Side-chain recognition between a minibinder and Bm7228

A lysine stands out on one helix of Bm7228, isoform a, from Ecdysozoa: a positive charge amid leucines, isoleucines and an alanine. This helix and a neighbouring one form the target site for a 72-residue minibinder.

Target sequence: MSSIPSVNQTTRLNINLRERCRMHDLNEAFDDLRVILPYANGTSVRKLSKIATLLLAKNHILMQVRIIQFHFFFFFLFWK

Starting binder: MSKKERRLDNKAKLSILKELLQILAERPEGAKHVNPKGIAILKKLGEVMEEVVEADEAEEAEEEAEEGEEHN

Predicted complex (target, then binder):
């Protein structure tokens, strides 16, 4: 009796392909995030680690929140 | 990088992503001036990173079961 290639091999291949697609989607999303961040040096920015990219995005978002809070504060003071 | 270090790194990435998404939800006035494409990217990253961390946790559980069998 010869063994038939198992459904388990096909299932494992599909799981591995799904994981590769997930990692590709993750890397693509990080690259997209790097592109939209305000930075002076484009190609070097694209080589940032994933952690560095997230921390830069955090600092950018917090800065935007602070700028808007200052504009509302000055608007309120000047338009009594 | 060891498997344990990689898994801790993945959890750190997810933690930072959750913090970012929480700031955007709590401070919608700040989100108005953030690039809408960037917000969508951050939400997608959160979804994918949760899946990665879940896979890491399943991997850990498998390894712990194998270690228990080996030490029985």
């Amino acid at each position: 009796m010869s063994s038939i290639p198992s459904v388990n091999q096909t299932t494992r291949l599909n799981i591995n392909l799904r994981e590769r697609c997930r990692m590709h989607d993750l890397n693509e999303a990080f690259d997209d995030l790097r592109v939209i961040l305000p930075y002076a040096n484009g190609t070097s920015v694209r080589k940032l680690s994933k952690i560095a990219t997230l921390l830069l995005a955090k600092n950018h978002i917090l800065m935007q929140v602070r700028i808007i809070q200052f504009h509302f504060f000055f608007f309120f003071l000047f338009w009594k | 990088m060891s498997k344990k270090e990689r898994r801790l790194d993945n959890k750190a990435k997810l933690s930072i992503l959750k913090e970012l998404l929480q700031i955007l939800a709590e401070r919608p006035e700040g989100a108005k001036h953030v690039n809408p494409k960037g917000i969508a990217i951050l939400k997608k990253l959160g979804e994918v990173m949760e899946e990665v961390v879940e896979a890491d946790e399943a991997e850990e559980a498998e390894e712990e079961a194998e270690e228990g069998e080996e030490h029985n």

The binder's first helix lies along the target from K50 to L62, passing that lysine, K58, while its third helix covers the target from L26 to L33. Each step applies one or more swaps to the baseline, the best binder so far. All structures and effects come from comparing computed models, and none is measured.

The first step combines R27→V, G30→W and E51→D. Binder loop residue R27 rests on target V65, G30 in the second helix grazes target Q64, V65 and I68, and E51 in the third brushes target R22. When these swaps are applied, contact with the target should persist essentially unchanged, so the baseline stays. V27 and D51 only skim their partners, W30 finds no steady contact, and binder H33 leaves target I68. The tryptophan's bulk apparently goes unused.

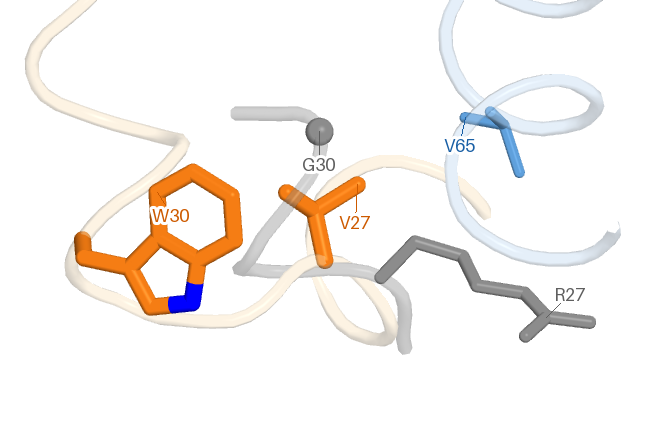
G30→W and R27→V near target V65, with the old binder overlaid on the new pose, old side chains gray, new ones orange and target residues blue. Here and below, any dashes link polar atoms that lie close in one sampled model; the text follows the consensus of the predictions, so the two can differ.

The next swaps are R27→A, V34→W and L45→R. The loop residues R27 and V34 touch target V65 and Q64 respectively, and L45 in the third helix sits on target A29 and F30. Against the target, this form is predicted to perform far worse than the baseline. No reliable bound arrangement emerges. A charge driven into a nonpolar patch is a plausible cause, though the other swaps may contribute.

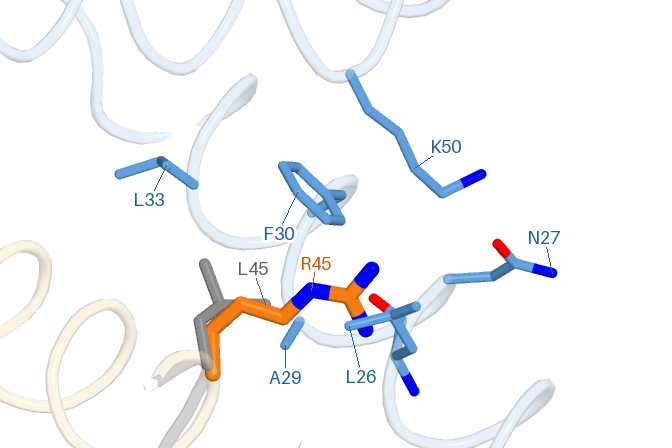
L45→R overlaid on the earlier pose, near target L26, A29, F30 and L33.

V48→L lengthens a third-helix side chain that touches target L26. If it goes ahead, the baseline is expected to be outperformed as a binder, and the swap is carried forward. Leucine keeps target L26 and adds D25, probably because its extra carbon extends its reach. Elsewhere, binder E51 settles against target R22, and binder A31 replaces H33 on target I68.

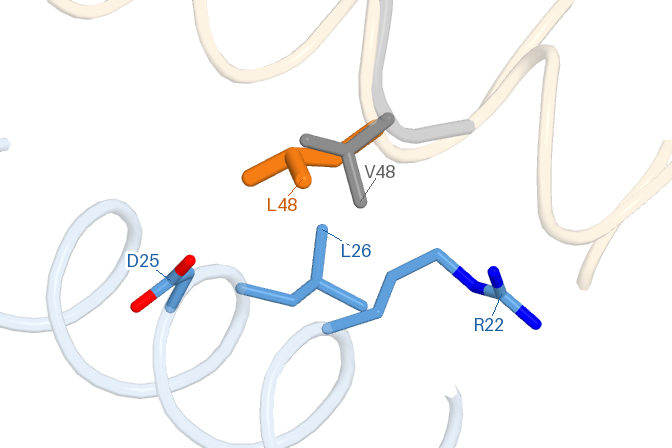
V48→L with target R22, D25 and L26.

I41→V and L45→S shorten third-helix side chains, the former lying against target D32 and L33, the latter against A29 and F30. When both are applied, predicted contact with the target should weaken sharply. The binder can no longer be placed with confidence. Both swaps remove nonpolar surface, which may leave this target helix poorly covered.

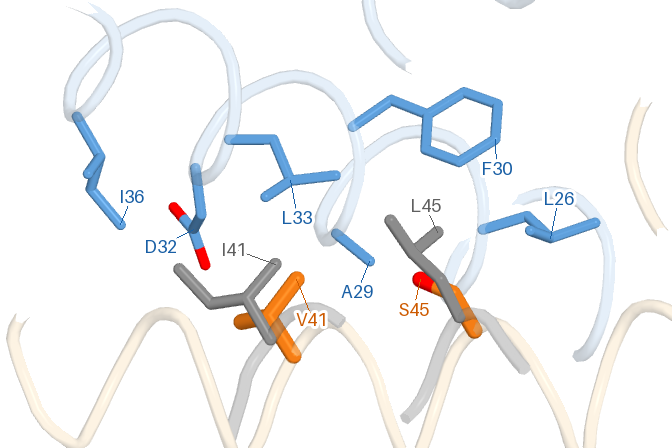
I41→V and L45→S with target A29, F30, D32 and L33.

I16→Y comes with K44→E and E51→R. In the first helix, I16 meets target L54 and L55; in the third, K44 has no steady partner and E51 forms a salt bridge with target R22. The modelled form performs far worse than the baseline and has no dependable pose. Tyrosine may crowd the leucines, and arginine would face a like charge, but these effects cannot be separated.

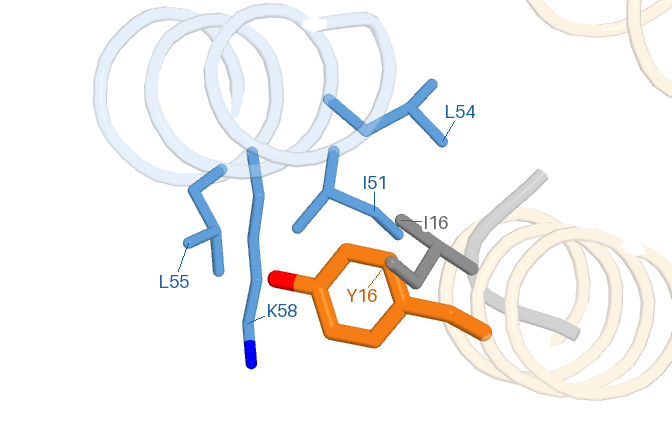
I16→Y with target I51, L54, L55 and K58.

Another step joins I16→S, L20→S and L45→F. The outgoing I16 touches target L54 and L55, L20 a turn along touches target K58, and L45 touches target A29 and F30. If these swaps go ahead, the baseline is predicted to be much the better binder. The variant's placement is uncertain. The serines probably strip packing from the first helix, while a rigid ring may fit poorly where leucine sat.

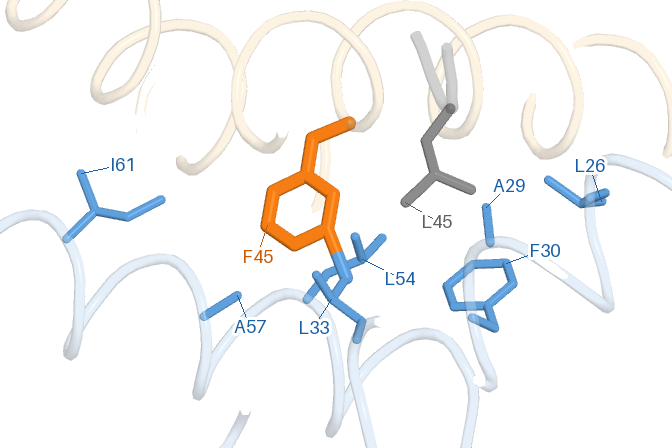
L45→F among target A29, F30, L33 and L54.

A12→Y, L20→Q and E51→Y follow. A12 in the first helix just reaches target I51, L20 leans on target K58, and E51 pairs with target R22. When the set is applied, modelled contact should weaken greatly. No convincing complex forms in the model. Possible reasons include a polar amide in place of leucine, a lost salt bridge and crowding by the rings.

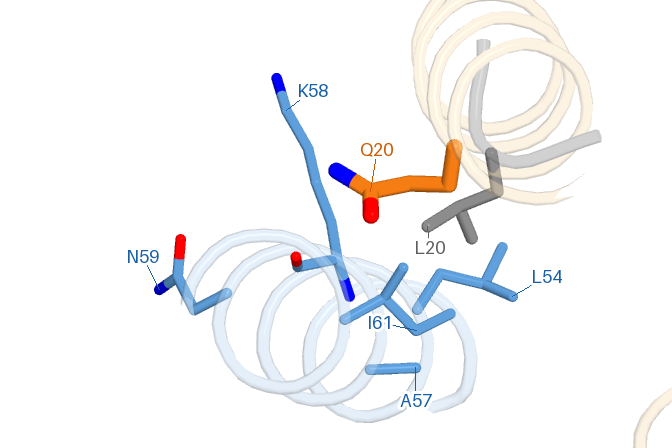
L20→Q overlaid on the earlier pose, near target L54, A57, K58 and I61.

K13→L alters a first-helix lysine that lies against target K50, I51 and L54, close to the like charge of K50. Against the target, the leucine form is predicted to perform on a par with the baseline, and it is not kept. Leucine retains the same partners. Binder L20 gains target A57, while binder I16 and A31 lose target L55 and I68. The position seems to use the side chain's hydrocarbon, with little regard for charge.

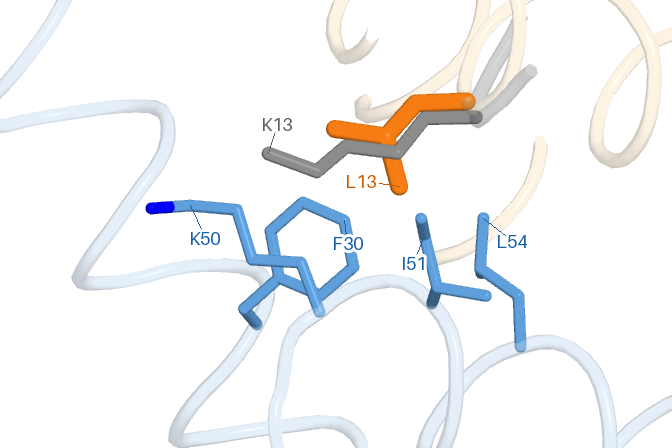
K13→L with target F30, K50, I51 and L54.

L20→I and R27→N change the residues resting on target K58 and V65. If the pair goes ahead, the model has the baseline outperformed, so both swaps are carried forward. Each new residue keeps its predecessor's partner. Binder V34 regains target Q64, while binder E19 stops packing against target K58, though their salt bridge remains, and binder A31 leaves target I68. These contacts do not clearly explain the gain, and neither swap can claim it alone.

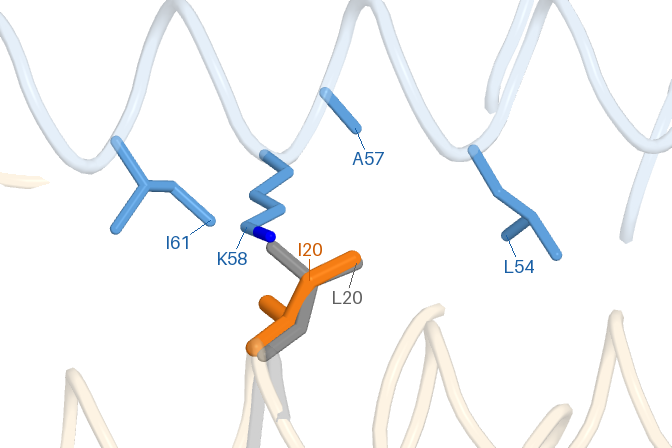
L20→I with target L54, A57, K58 and I61.

V34→I adds a carbon to the loop residue beside target Q64. When it is applied, predicted binding should remain about the same, and the baseline stands. Isoleucine reaches target I61 as well as Q64, but the added surface is apparently too small to matter by itself.

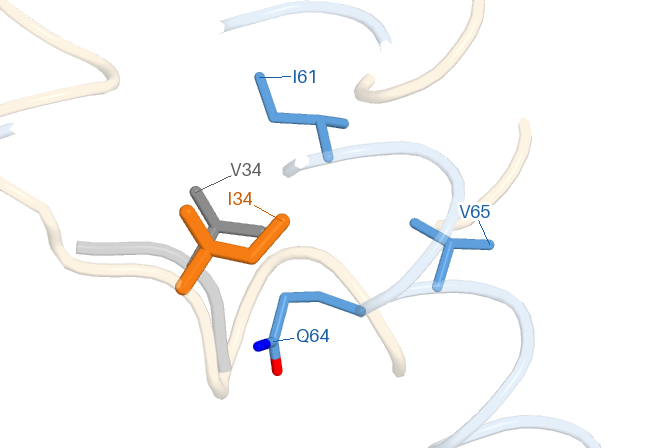
V34→I with target I61, Q64 and V65.

E19→Q neutralizes the first-helix glutamate that forms a salt bridge with target K58. The glutamine form performs level with the baseline in the prediction and is not adopted. Its amide accepts a hydrogen bond from the same lysine, which plausibly makes up for the lost ion pair.

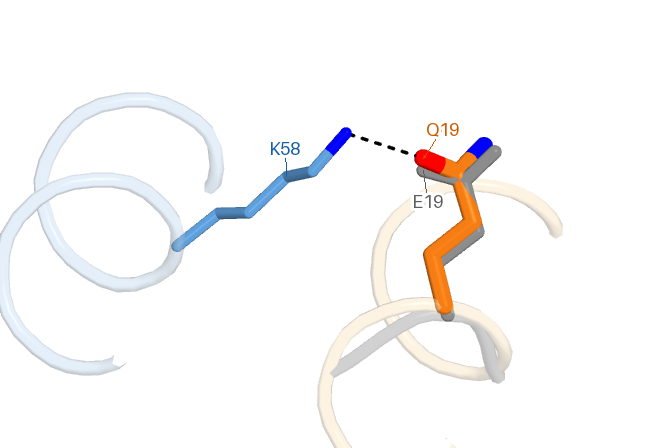
E19→Q with target K58.

L42→K replaces a third-helix leucine seated on target L33. If it goes ahead, the baseline is expected to be the better binder by a wide margin. The variant has no trustworthy pose, and here a single swap is responsible. The likely reason is the cost of taking a charged amine out of water and setting it against hydrocarbon.

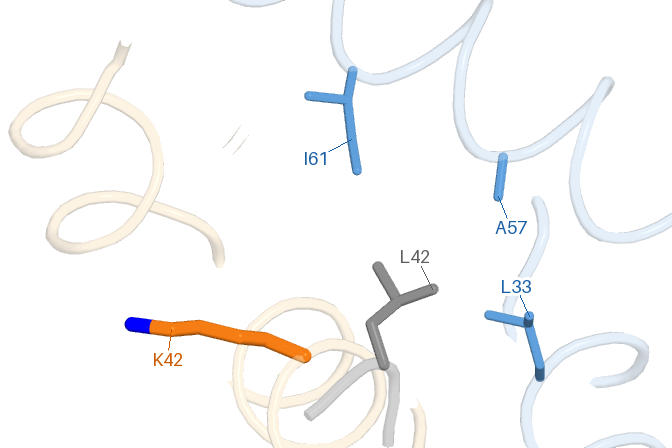
L42→K overlaid on the earlier pose, near target L33, A57 and I61.

I20→M, I41→N and E62→Q are tried together. I20 touches target K58, I41 spans target A29, D32, L33 and I36, and E62, further along the third helix, forms a salt bridge with target R12. When they are applied, computed contact should weaken. Methionine spreads over target L54, A57, K58 and I61, but asparagine keeps only target A29, hydrogen bonding to its backbone. Q62 has no steady partner, and binder E51 loses its packing on target R22. The losses along the third helix may outweigh whatever methionine adds.

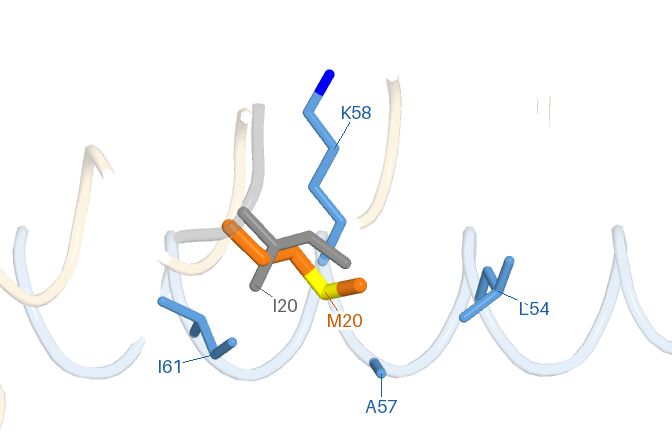
I20→M with target L54, A57, K58 and I61.

E19→N, L42→M and L45→K affect, in turn, the salt bridge to target K58, the contact with target L33, and the cover over target A29 and F30. Against the target, this form is predicted to fall far below the baseline. Its bound position is unresolved. Suspicion falls on lysine entering a nonpolar patch, since every variant lacking binder L45 fares badly, although each carries other swaps too.

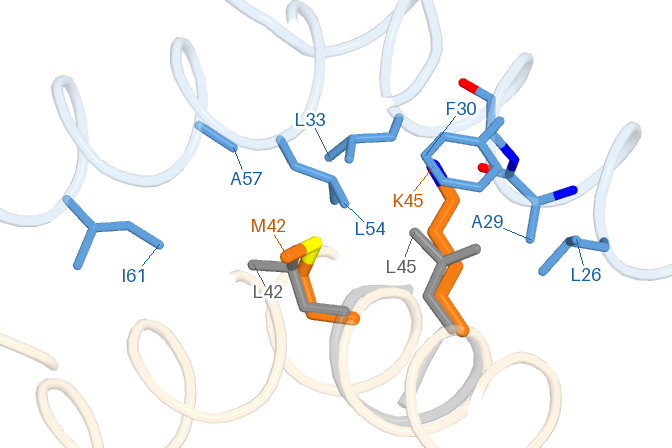
L45→K and L42→M overlaid on the earlier pose, near target A29, F30, L33 and I61.

K13→Q, V34→I and L48→I are spread across the interface. K13 lies on target K50, I51 and L54, V34 on target Q64, and L48 on target D25 and L26. If they go ahead, the baseline is expected to be roughly matched, so it is retained. All those contacts survive, and I34 again adds target I61. Glutamine at 13 and isoleucine at 48 appear to supply much the same surface as the residues they replace.

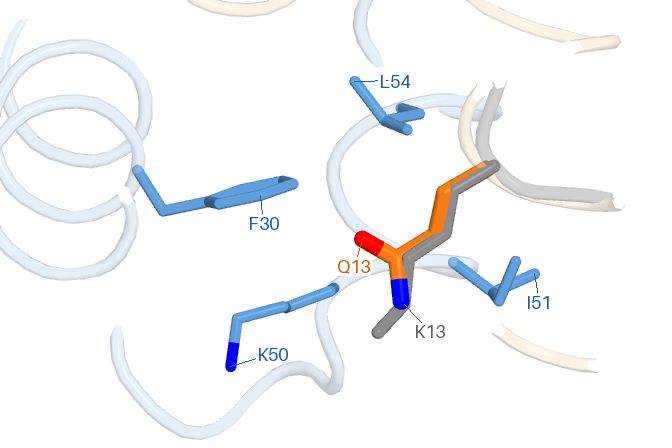
K13→Q with target F30, K50, I51 and L54.

G30→A and G38→L now accompany V34→I. G30 grazes target V65 and I68, V34 touches target Q64, and G38 in the third helix scarcely reaches target I36. When the swaps are applied, predicted contact should strengthen, and all three are carried forward. A30 nestles against target V65 and I68, I34 covers target I61 and Q64, and L38 spans target I36 and I61. Binder I20 gains target A57 and I61, and binder L42 also gains I61, although binder I41 loses target A29. Because V34→I alone makes little difference, the glycine replacements probably matter, perhaps by filling gaps and steadying their helices.

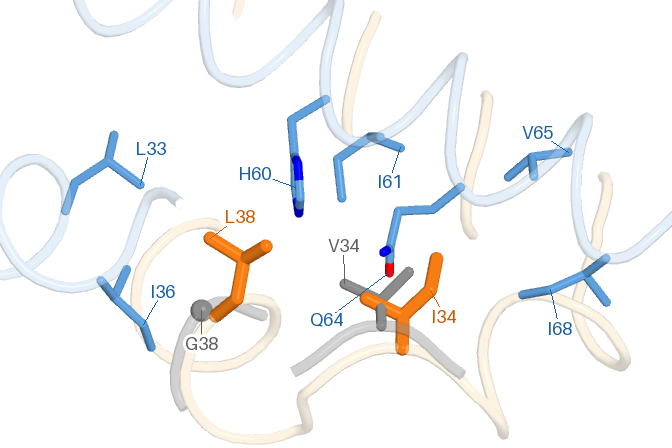
V34→I and G38→L with target I36, I61 and Q64.

I20→Y, E29→S and L38→K come next. I20 contacts target A57, K58 and I61, E29 in the second helix has no steady partner, and L38 lies on target I36 and I61. The modelled form performs far worse than the baseline and cannot be placed reliably. Tyrosine may be too large for its seat, and lysine would bring charge between nonpolar side chains, but neither is tested alone.

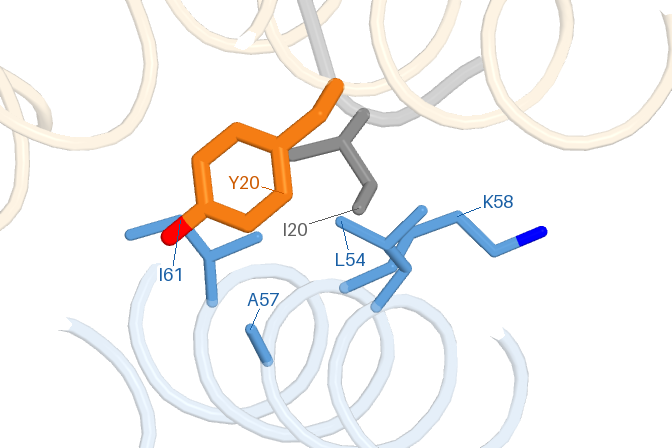
I20→Y with target L54, A57, K58 and I61.

The best design of the series carries L20→I, R27→N, G30→A, V34→I, G38→L and V48→L. It is predicted to bind far better than the start, with a confidently modelled interface.

Its sequence is: MSKKERRLDNKAKLSILKEILQILAENPEAAKHINPKLIAILKKLGELMEEVVEADEAEEAEEEAEEGEEHN

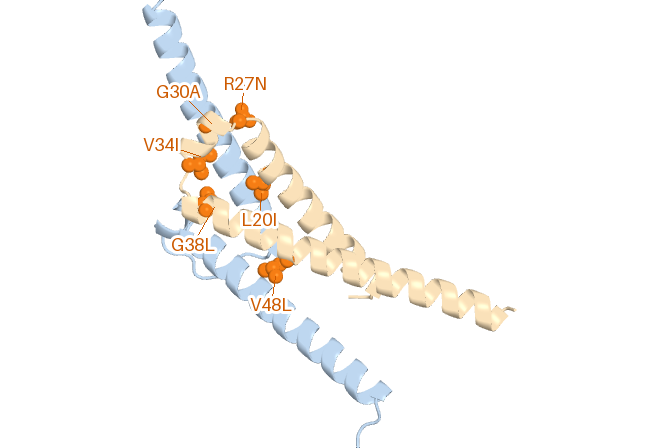
The whole final complex, with the target pale blue, the binder pale orange and the side chains that differ from the start as orange spheres.

The predictions favor a continuous aliphatic face across both target helices. On the binder's first helix, I16, L17, I20, I23 and L24 cover the target from I51 to L62. On the third, I41, L42 and L45 gather around target L33, while M49 and L48 meet target L26, with leucine preferred to valine at 48. Between these regions, the favored combination is a small A30 against target V65 and I68, with the larger I34 and L38 closing around target I61.

Polar residues suit the margins, where binder E19 pairs with target K58, E51 with target R22, and N27 hydrogen bonds to target Q69. There is latitude here: glutamine serves about as well at binder position 19, as does leucine or glutamine at 13. The predictions argue most directly against lysine at binder position 42. With less certainty, because the swaps come in groups, they also disfavor positive charge at 38, any of the tested replacements for L45, a smaller or polar residue at 41, and serine or tyrosine at 16 and 20.